Nanobody against an IS701-like transposase DDE domain protein: interface notes

The target is a transposase IS701-like DDE domain-containing protein from Actinomycetes, and the sequence used here may be one domain of it. Transposases are enzymes that move segments of DNA from one place to another. Residues in both chains are numbered sequentially along the sequences shown, not by an antibody scheme.

Target: MSQKSDRQQAREAVAAYHEAELAELVAHVAEAIDRFRSDELKVFGVDEVLFQYSRAAKELWKFCNVGNVQVTAGQLHGAPPIDWWERGTPRRTRRPVEEVPTSELE

The site is built mostly from helices. One carries E21, E24, A27, H28, E31, D34 and R35, and further helical residues include E48, V49, Q52, W85 and E86. Loops add L41, P81, I82, D83, T89 and V100. The surface is therefore rich in acidic residues, with greasy and aromatic patches between them.

The binder is a nanobody that reaches this site mainly through CDR1 and CDR3, with CDR2 at the edge. Both the structures and the effects on binding described here came from a prediction model that judged the interface; none of it was measured in the laboratory.

Starting nanobody: EVQLVESGGGLVQPGGSLRLSCTASGMSVRFADAGWYRQAPGNQRELAATIKKDGSTEYADSVKGRFTISRDKNTVYLQMNSLKPEDTAVYYCHLSKRLLPDLEVDYWGQGTQVTVSS

This is the structural model for those sequences.
């Protein structure tokens, strides 16, 4: 009971990482809600933050849960930190203006 | 709630040094832009130094070569060397973080007094 396998240690490391990074994502949501309550952010702005959170949390979940846990744990030590919030950057479904030539506007 | 707490200010003689610290609670400074602004009595608040999330730095001309901004996970530092009476001001820590692609949010500390006099 006093010794842990390498696989068990890797699971614990990745779980701790997942929780810590998820807390930072939740902190973004908390900020948006605070600004909504103070009338500094409107409800559609909060909705945008919730969508970015959802996409970011999904990418973080995939990193922590898909693949070999020992490989994932090794990556925590050797790579630059990942900005998971930026991985959830919202995409707006609209036609870019510069991709629509003026001749198409007839 | 995010709070920024400055420390390290005080009274120092001309030519002396001080190191300011700004500790963030409620958020990491890893992916934020950070800076130090200063305000002397009767003047507008002005930029002294910034460090962007990519590590690039910018300084006001009046402090170049004398001040160095740096950071670790939760703390932003300003090393101030060769201090002059003109550097006397309240120094404010600032963080800027992009909450959405078109929304940056700013956080300010309460300020720490730096006084340079004989």
């Amino acid at each position: 009971m006093s010794q842990k396998s390498d696989r068990q240690q890797a699971r614990e490391a990745v779980a701790a990482y997942h929780e810590a990074e998820l807390a930072e994502l939740v902190a973004h949501v908390a900020e948006a809600i605070d600004r909504f309550r103070s009338d500094e952010l409107k409800v559609f702005g909060v909705d945008e933050v919730l969508f970015q959170y959802s996409r970011a949390a999904k990418e973080l979940w995939k990193f922590c849960n898909v693949g070999n846990v020992q490989v994932t744990a090794g990556q925590l030590h050797g790579a630059p930190p990942i900005d998971w919030w930026e991985r959830g950057t919202p995409r707006r479904t609209r036609r870019p203006v510069e991709e629509v030539p003026t001749s198409e506007l007839e | 709630e995010v709070q920024l707490v400055e420390s390290g200010g005080g009274l120092v003689q001309p030519g002396g040094s001080l190191r300011l610290s700004c500790t963030a609670s409620g958020m990491s400074v890893r992916f934020a832009d950070a800076g130090w602004y200063r305000q002397a009595p009767g003047n507008q608040r002005e930029l002294a130094a910034t460090i962007k999330k990519d590590g690039s730095t910018e300084y006001a001309d009046s402090v170049k070569g004398r001040f160095t901004i740096s950071r670790d996970k939760n703390t932003v530092y300003l090393q101030m060397n060769s201090l002059k009476p003109e550097d006397t001001a309240v120094y404010y820590c600032h963080l800027s973080k992009r909450l959405l692609p078109d929304l940056e949010v700013d956080y300010w500390g309460q300020g720490t007094q730096v006084t340079v006099s004989s």

The first mutant carried R30H/P101Q. In the start, R30 in CDR1 made salt bridges with target E21 and E24, while P101 in CDR3 lightly touched target Q52 and T89. The mutant underperformed the start in silico, so the start remained the best design so far. H30 packed on target P81 instead of pairing with the two acids, and Q101 had no steady contact. Loss of the positive charge at 30 probably contributed, though the two substitutions were not separated.

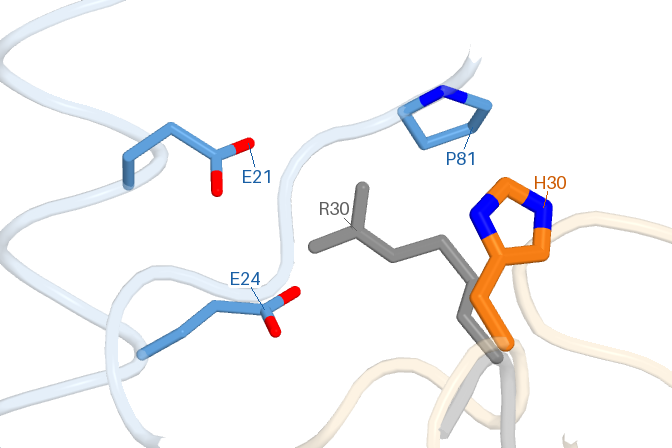
Close-up of R30H with target residues E21, E24 and P81; the old side chain is gray, the new one orange and the target's residues blue. Dashes in these pictures mark polar contacts in a single prediction; only those that persist from model to model count as bonds in the text.

The next mutant, again built on the start, carried G26F/K53H. G26 in CDR1 lightly touched target A27, and K53 in CDR2 sat loosely near target D83 and E86. This pair was predicted to be harmful, by a large margin, and was dropped. The model could not place either new side chain reliably, so the contacts do not explain the result.

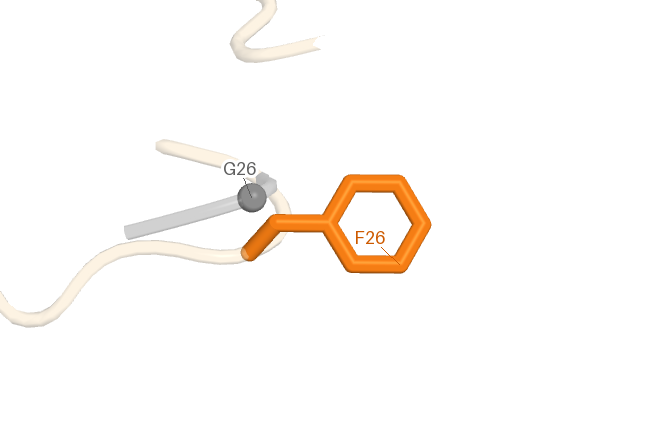
Close-up of G26F, laid onto the earlier design's pose, with no target residue close enough to be drawn.

D102P/L103D changed two neighbors in CDR3. D102 sat near target E48, a meeting of like charges, and L103 lightly touched target L41. The mutant underperformed in silico, and the start was kept. Neither new residue was placed with confidence. An acid at 103 may suit a surface this acidic poorly, but P102 came with it and could share the blame.

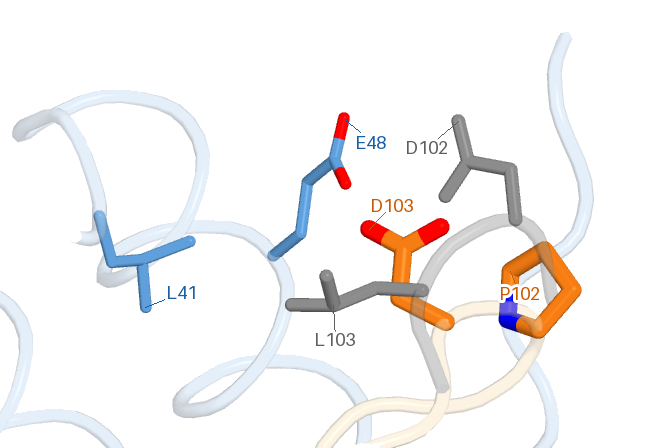
Close-up of L103D and D102P, laid onto the earlier design's pose, with target residues L41 and E48.

F31R/Y107H was tried on the start as well. F31 in CDR1 packed on target P81, I82 and D83; Y107 in CDR3 packed on target E31 and hydrogen-bonded to it. The prediction was again unfavorable, and the substitutions were not kept. R31 gained a salt bridge with E21, packing on E24 and a hydrogen bond to the backbone of I82, while H107 kept only the hydrogen bond to E31. Elsewhere, binder L99 lost its packing on target A32 and V49. The new charge pair perhaps did not make up for the lost greasy contact.

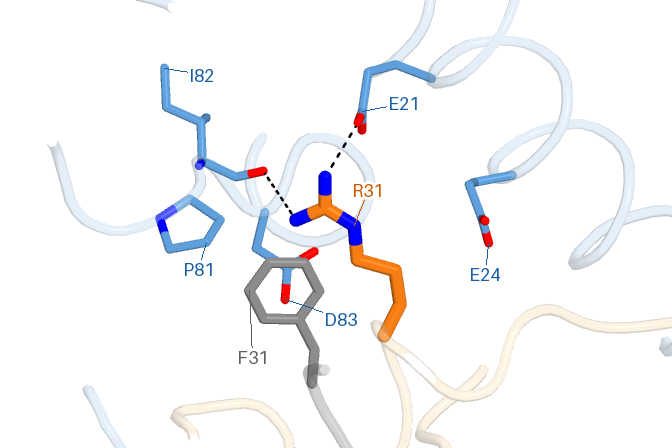
Close-up of F31R with target residues E21, E24, P81, I82 and D83.

A single substitution followed, L99F in CDR3. L99 packed on target H28, A32 and V49, and its backbone hydrogen-bonded to W85. L99F outperformed the start in silico and became the best design so far. F99 packed on H28 and E31 and kept the backbone bond to W85. Binder M27, L103 and V105 also gained packing, on target H28, L41 and E31 respectively, although R98 lost its salt bridge with E86. A larger, aromatic side chain probably filled this spot better.

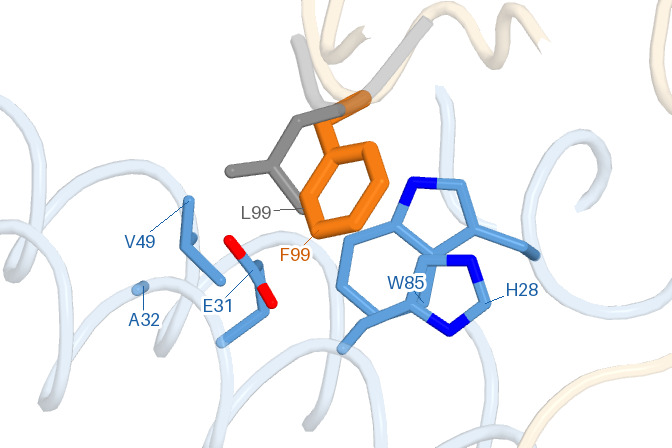
Close-up of L99F with target residues H28, E31, A32, V49 and W85.

The same position was then changed to arginine, F99R, replacing the ring that packed on target H28 and E31. The mutant was predicted to be harmful, far below its parent, and F99 stayed. R99 had no reliable placement. Since this was the only substitution, the loss belongs to it, and a charged side chain was probably a poor replacement for a greasy ring.

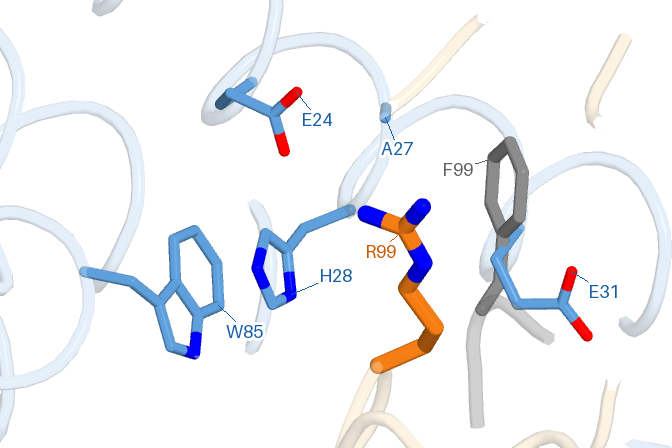
Close-up of F99R with target residues E24, A27, H28, E31 and W85.

G26I/E104Y came next. G26 still only grazed target A27, and E104 in CDR3 had no steady contact. The mutant outperformed its parent in silico, and both substitutions were carried forward. I26 lightly touched E24 and A27, while Y104 still had no steady contact. The backbone of S28 gained a hydrogen bond to target E24, and R30 lost its salt bridge with that same residue. These modest changes do not show which substitution helped.

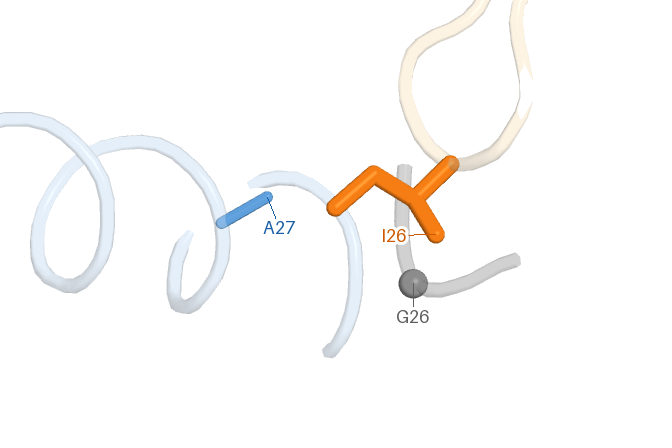
Close-up of G26I with target residue A27.

I26G/R98W restored the glycine in CDR1 and changed CDR3, where R98 lightly touched target W85 and E86. It underperformed by a wide margin in silico, so I26 and R98 were retained. W98 made only light contact with Q52 and T89, and the whole pose shifted. R30 and K53 gained salt bridges with target E24 and E86, but M27 lost its packing on H28 and L103 its packing on L41. The bulk of tryptophan may have disturbed the fit, though the glycine could also have mattered.

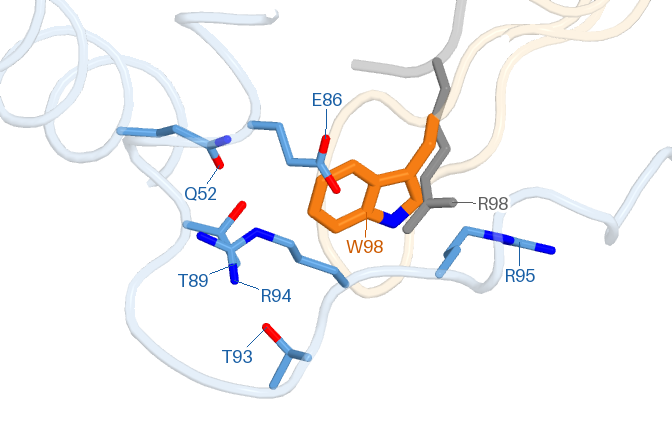
Close-up of R98W with target residues Q52, E86, T89, T93, R94 and R95.

D102N/Y107F was made from the design carrying I26, F99 and Y104. D102 still lay near target E48, like charge against like, and Y107 both packed on and hydrogen-bonded to E31. The pair was predicted to be helpful and gave a new best design so far. N102 packed on target V100, F107 kept its packing on E31 without the hydrogen bond, and the backbone of D106 gained one to R35. Removing a negative charge near E48 probably eased repulsion, but the share due to each substitution is unknown.

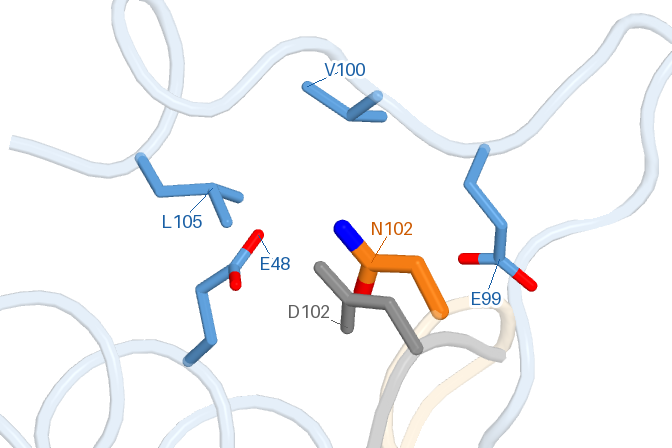
Close-up of D102N with target residues E48, E99, V100 and L105.

S28F/V105H altered CDR1 and CDR3 together. S28 hydrogen-bonded to target E24, and V105 packed on R35. In silico the mutant fell far short of its parent, which was kept. F28 packed on A27 and H28, while H105 packed on and hydrogen-bonded to R35. M27 lost its own packing on A27 and H28, so the bulky F28 may simply have displaced a useful neighbor.

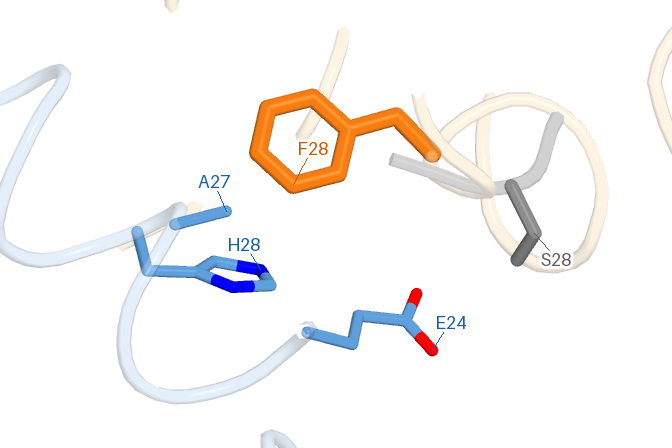
Close-up of S28F with target residues E24, A27 and H28.

F99N/P101G changed two CDR3 positions. F99 packed on target H28 and E31, and P101 lightly touched T89. The model predicted a large loss, and neither substitution was kept. Both new residues lacked a confident placement. A small polar side chain at 99 offers little greasy surface, which may be part of the reason, but G101 was changed at the same time.

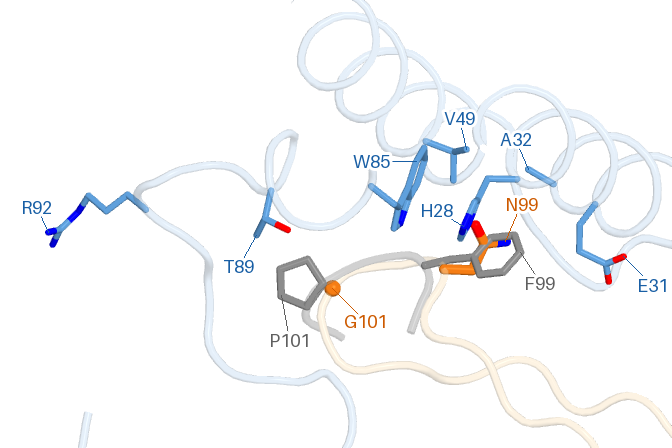
Close-up of F99N and P101G with target residues H28, E31, A32, V49, W85, T89 and R92.

K53R stood alone in CDR2, where K53 made a salt bridge with target D83. It was predicted to be harmless, about level with its parent, and K53 was kept. R53 held the salt bridge with D83, and L103 gained packing on L41 as the pose shifted. The preserved positive charge is the likely reason that so little changed.

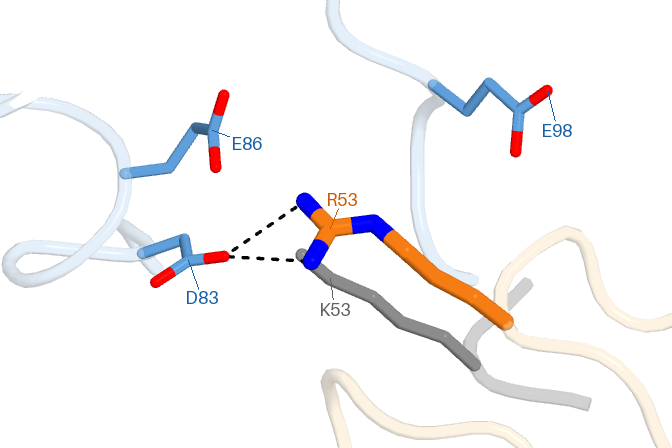
Close-up of K53R with target residues D83, E86 and E98.

F99V/L103I kept both CDR3 positions greasy but changed their shape. F99 packed on target H28 and E31, with its backbone bonded to W85, and L103 lightly touched L41. This mutant also underperformed by a wide margin in silico and was set aside. V99 kept the backbone bond but lost the packing, and I103 had no steady contact. R30 regained a salt bridge with E24. Valine was probably too small to replace the ring, though I103 may have added to the loss.

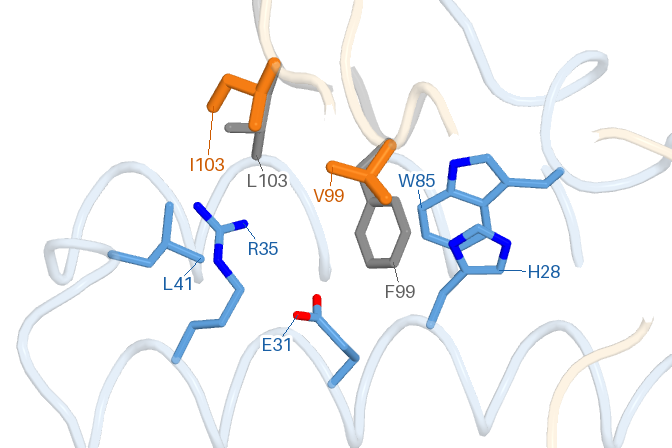
Close-up of F99V and L103I with target residues H28, E31, R35, L41 and W85.

F31K/L100Y combined CDR1 and CDR3. F31 packed on target P81, I82 and D83, and L100 packed on E48 and V49. The predicted effect was strongly harmful, and both original residues stayed. K31 made salt bridges with E21 and E24 and kept some packing on P81 and D83, while Y100 packed on E48, Q52 and P90 but no longer on V49. The pose shifted, and R30 lost its salt bridge with E21. Added charge pairs evidently did not rescue the prediction, but the contacts do not show which substitution cost more.

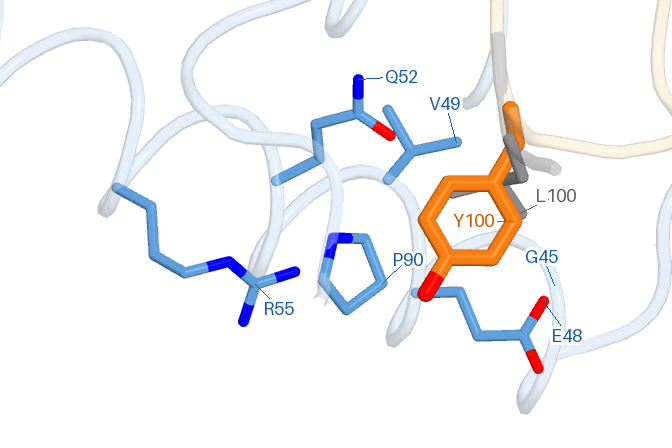
Close-up of L100Y with target residues G45, E48, V49, Q52, R55 and P90.

L100Q tested position 100 by itself, again replacing the leucine that packed on target E48 and V49. It was predicted to be harmful by a large margin, and L100 remained. Q100 packed on E48 and hydrogen-bonded to that residue's backbone and to Q52, but its packing on V49 was gone. The likely reason is that a polar side chain gave up greasy contact that the new hydrogen bonds did not repay.

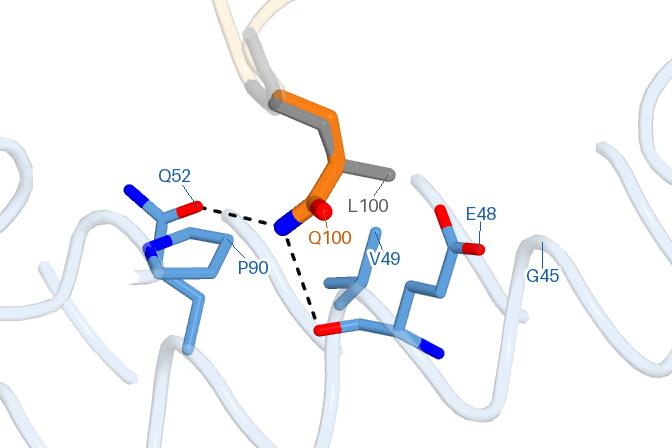
Close-up of L100Q with target residues G45, E48, V49, Q52 and P90.

R98S/F99H changed adjacent CDR3 residues. R98 lightly touched target W85, E86 and T89, and F99 packed on H28 and E31. The mutant underperformed its parent in silico by a wide margin and was not carried forward. Neither S98 nor H99 was placed reliably. Histidine is aromatic but more polar than phenylalanine, which may have counted against it, although the loss of R98's positive charge cannot be ruled out.

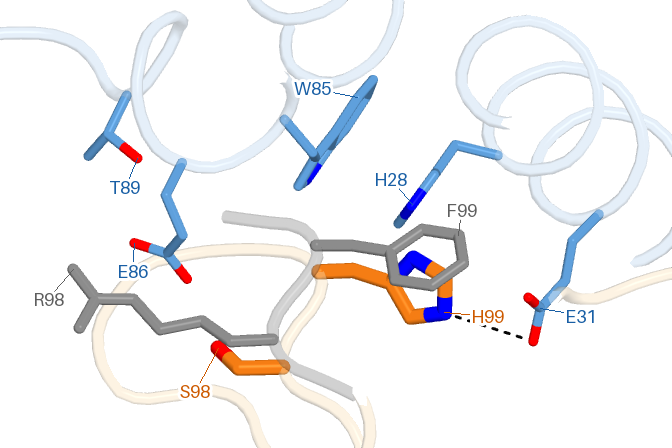
Close-up of F99H and R98S with target residues H28, E31, W85, E86 and T89.

The best design overall was therefore the one carrying G26I/L99F/D102N/E104Y/Y107F, predicted to be far better than the start.

Final nanobody: EVQLVESGGGLVQPGGSLRLSCTASIMSVRFADAGWYRQAPGNQRELAATIKKDGSTEYADSVKGRFTISRDKNTVYLQMNSLKPEDTAVYYCHLSKRFLPNLYVDFWGQGTQVTVSS

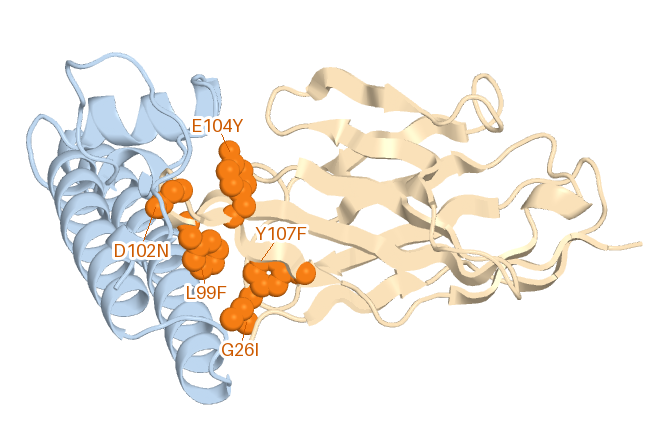
The whole final complex, with the target pale blue, the binder pale orange and the side chains that differ from the start shown as orange spheres.

For this target, the predictions favor a CDR3 anchored by large greasy side chains. Position 99 is the clearest case: phenylalanine was preferred to leucine and arginine in single substitutions, and N, V and H all fared badly in pairs. Position 100 favors leucine against target E48 and V49; glutamine alone was costly, and tyrosine did poorly alongside F31K. In CDR1, the predictions favor keeping F31 against P81, I82 and D83, since R and K both lost despite new salt bridges, though each had a partner.

Positive charge appears useful at the edges, where R30 faces target E21 and K53 faces D83; K53 tolerated arginine. Near E48, the predictions lean toward an uncharged N102 over an acid, and F107 can pack on E31, but those two arrived together. I26 and Y104 likewise remain an unseparated pair. The predictions advise against polar or charged replacements at 99 and a polar one at 100, and they give reason for caution about bulk at 28 and 98, where F and W were tested only in company. A new hydrogen bond or salt bridge was not, by itself, a sign of a better predicted binder.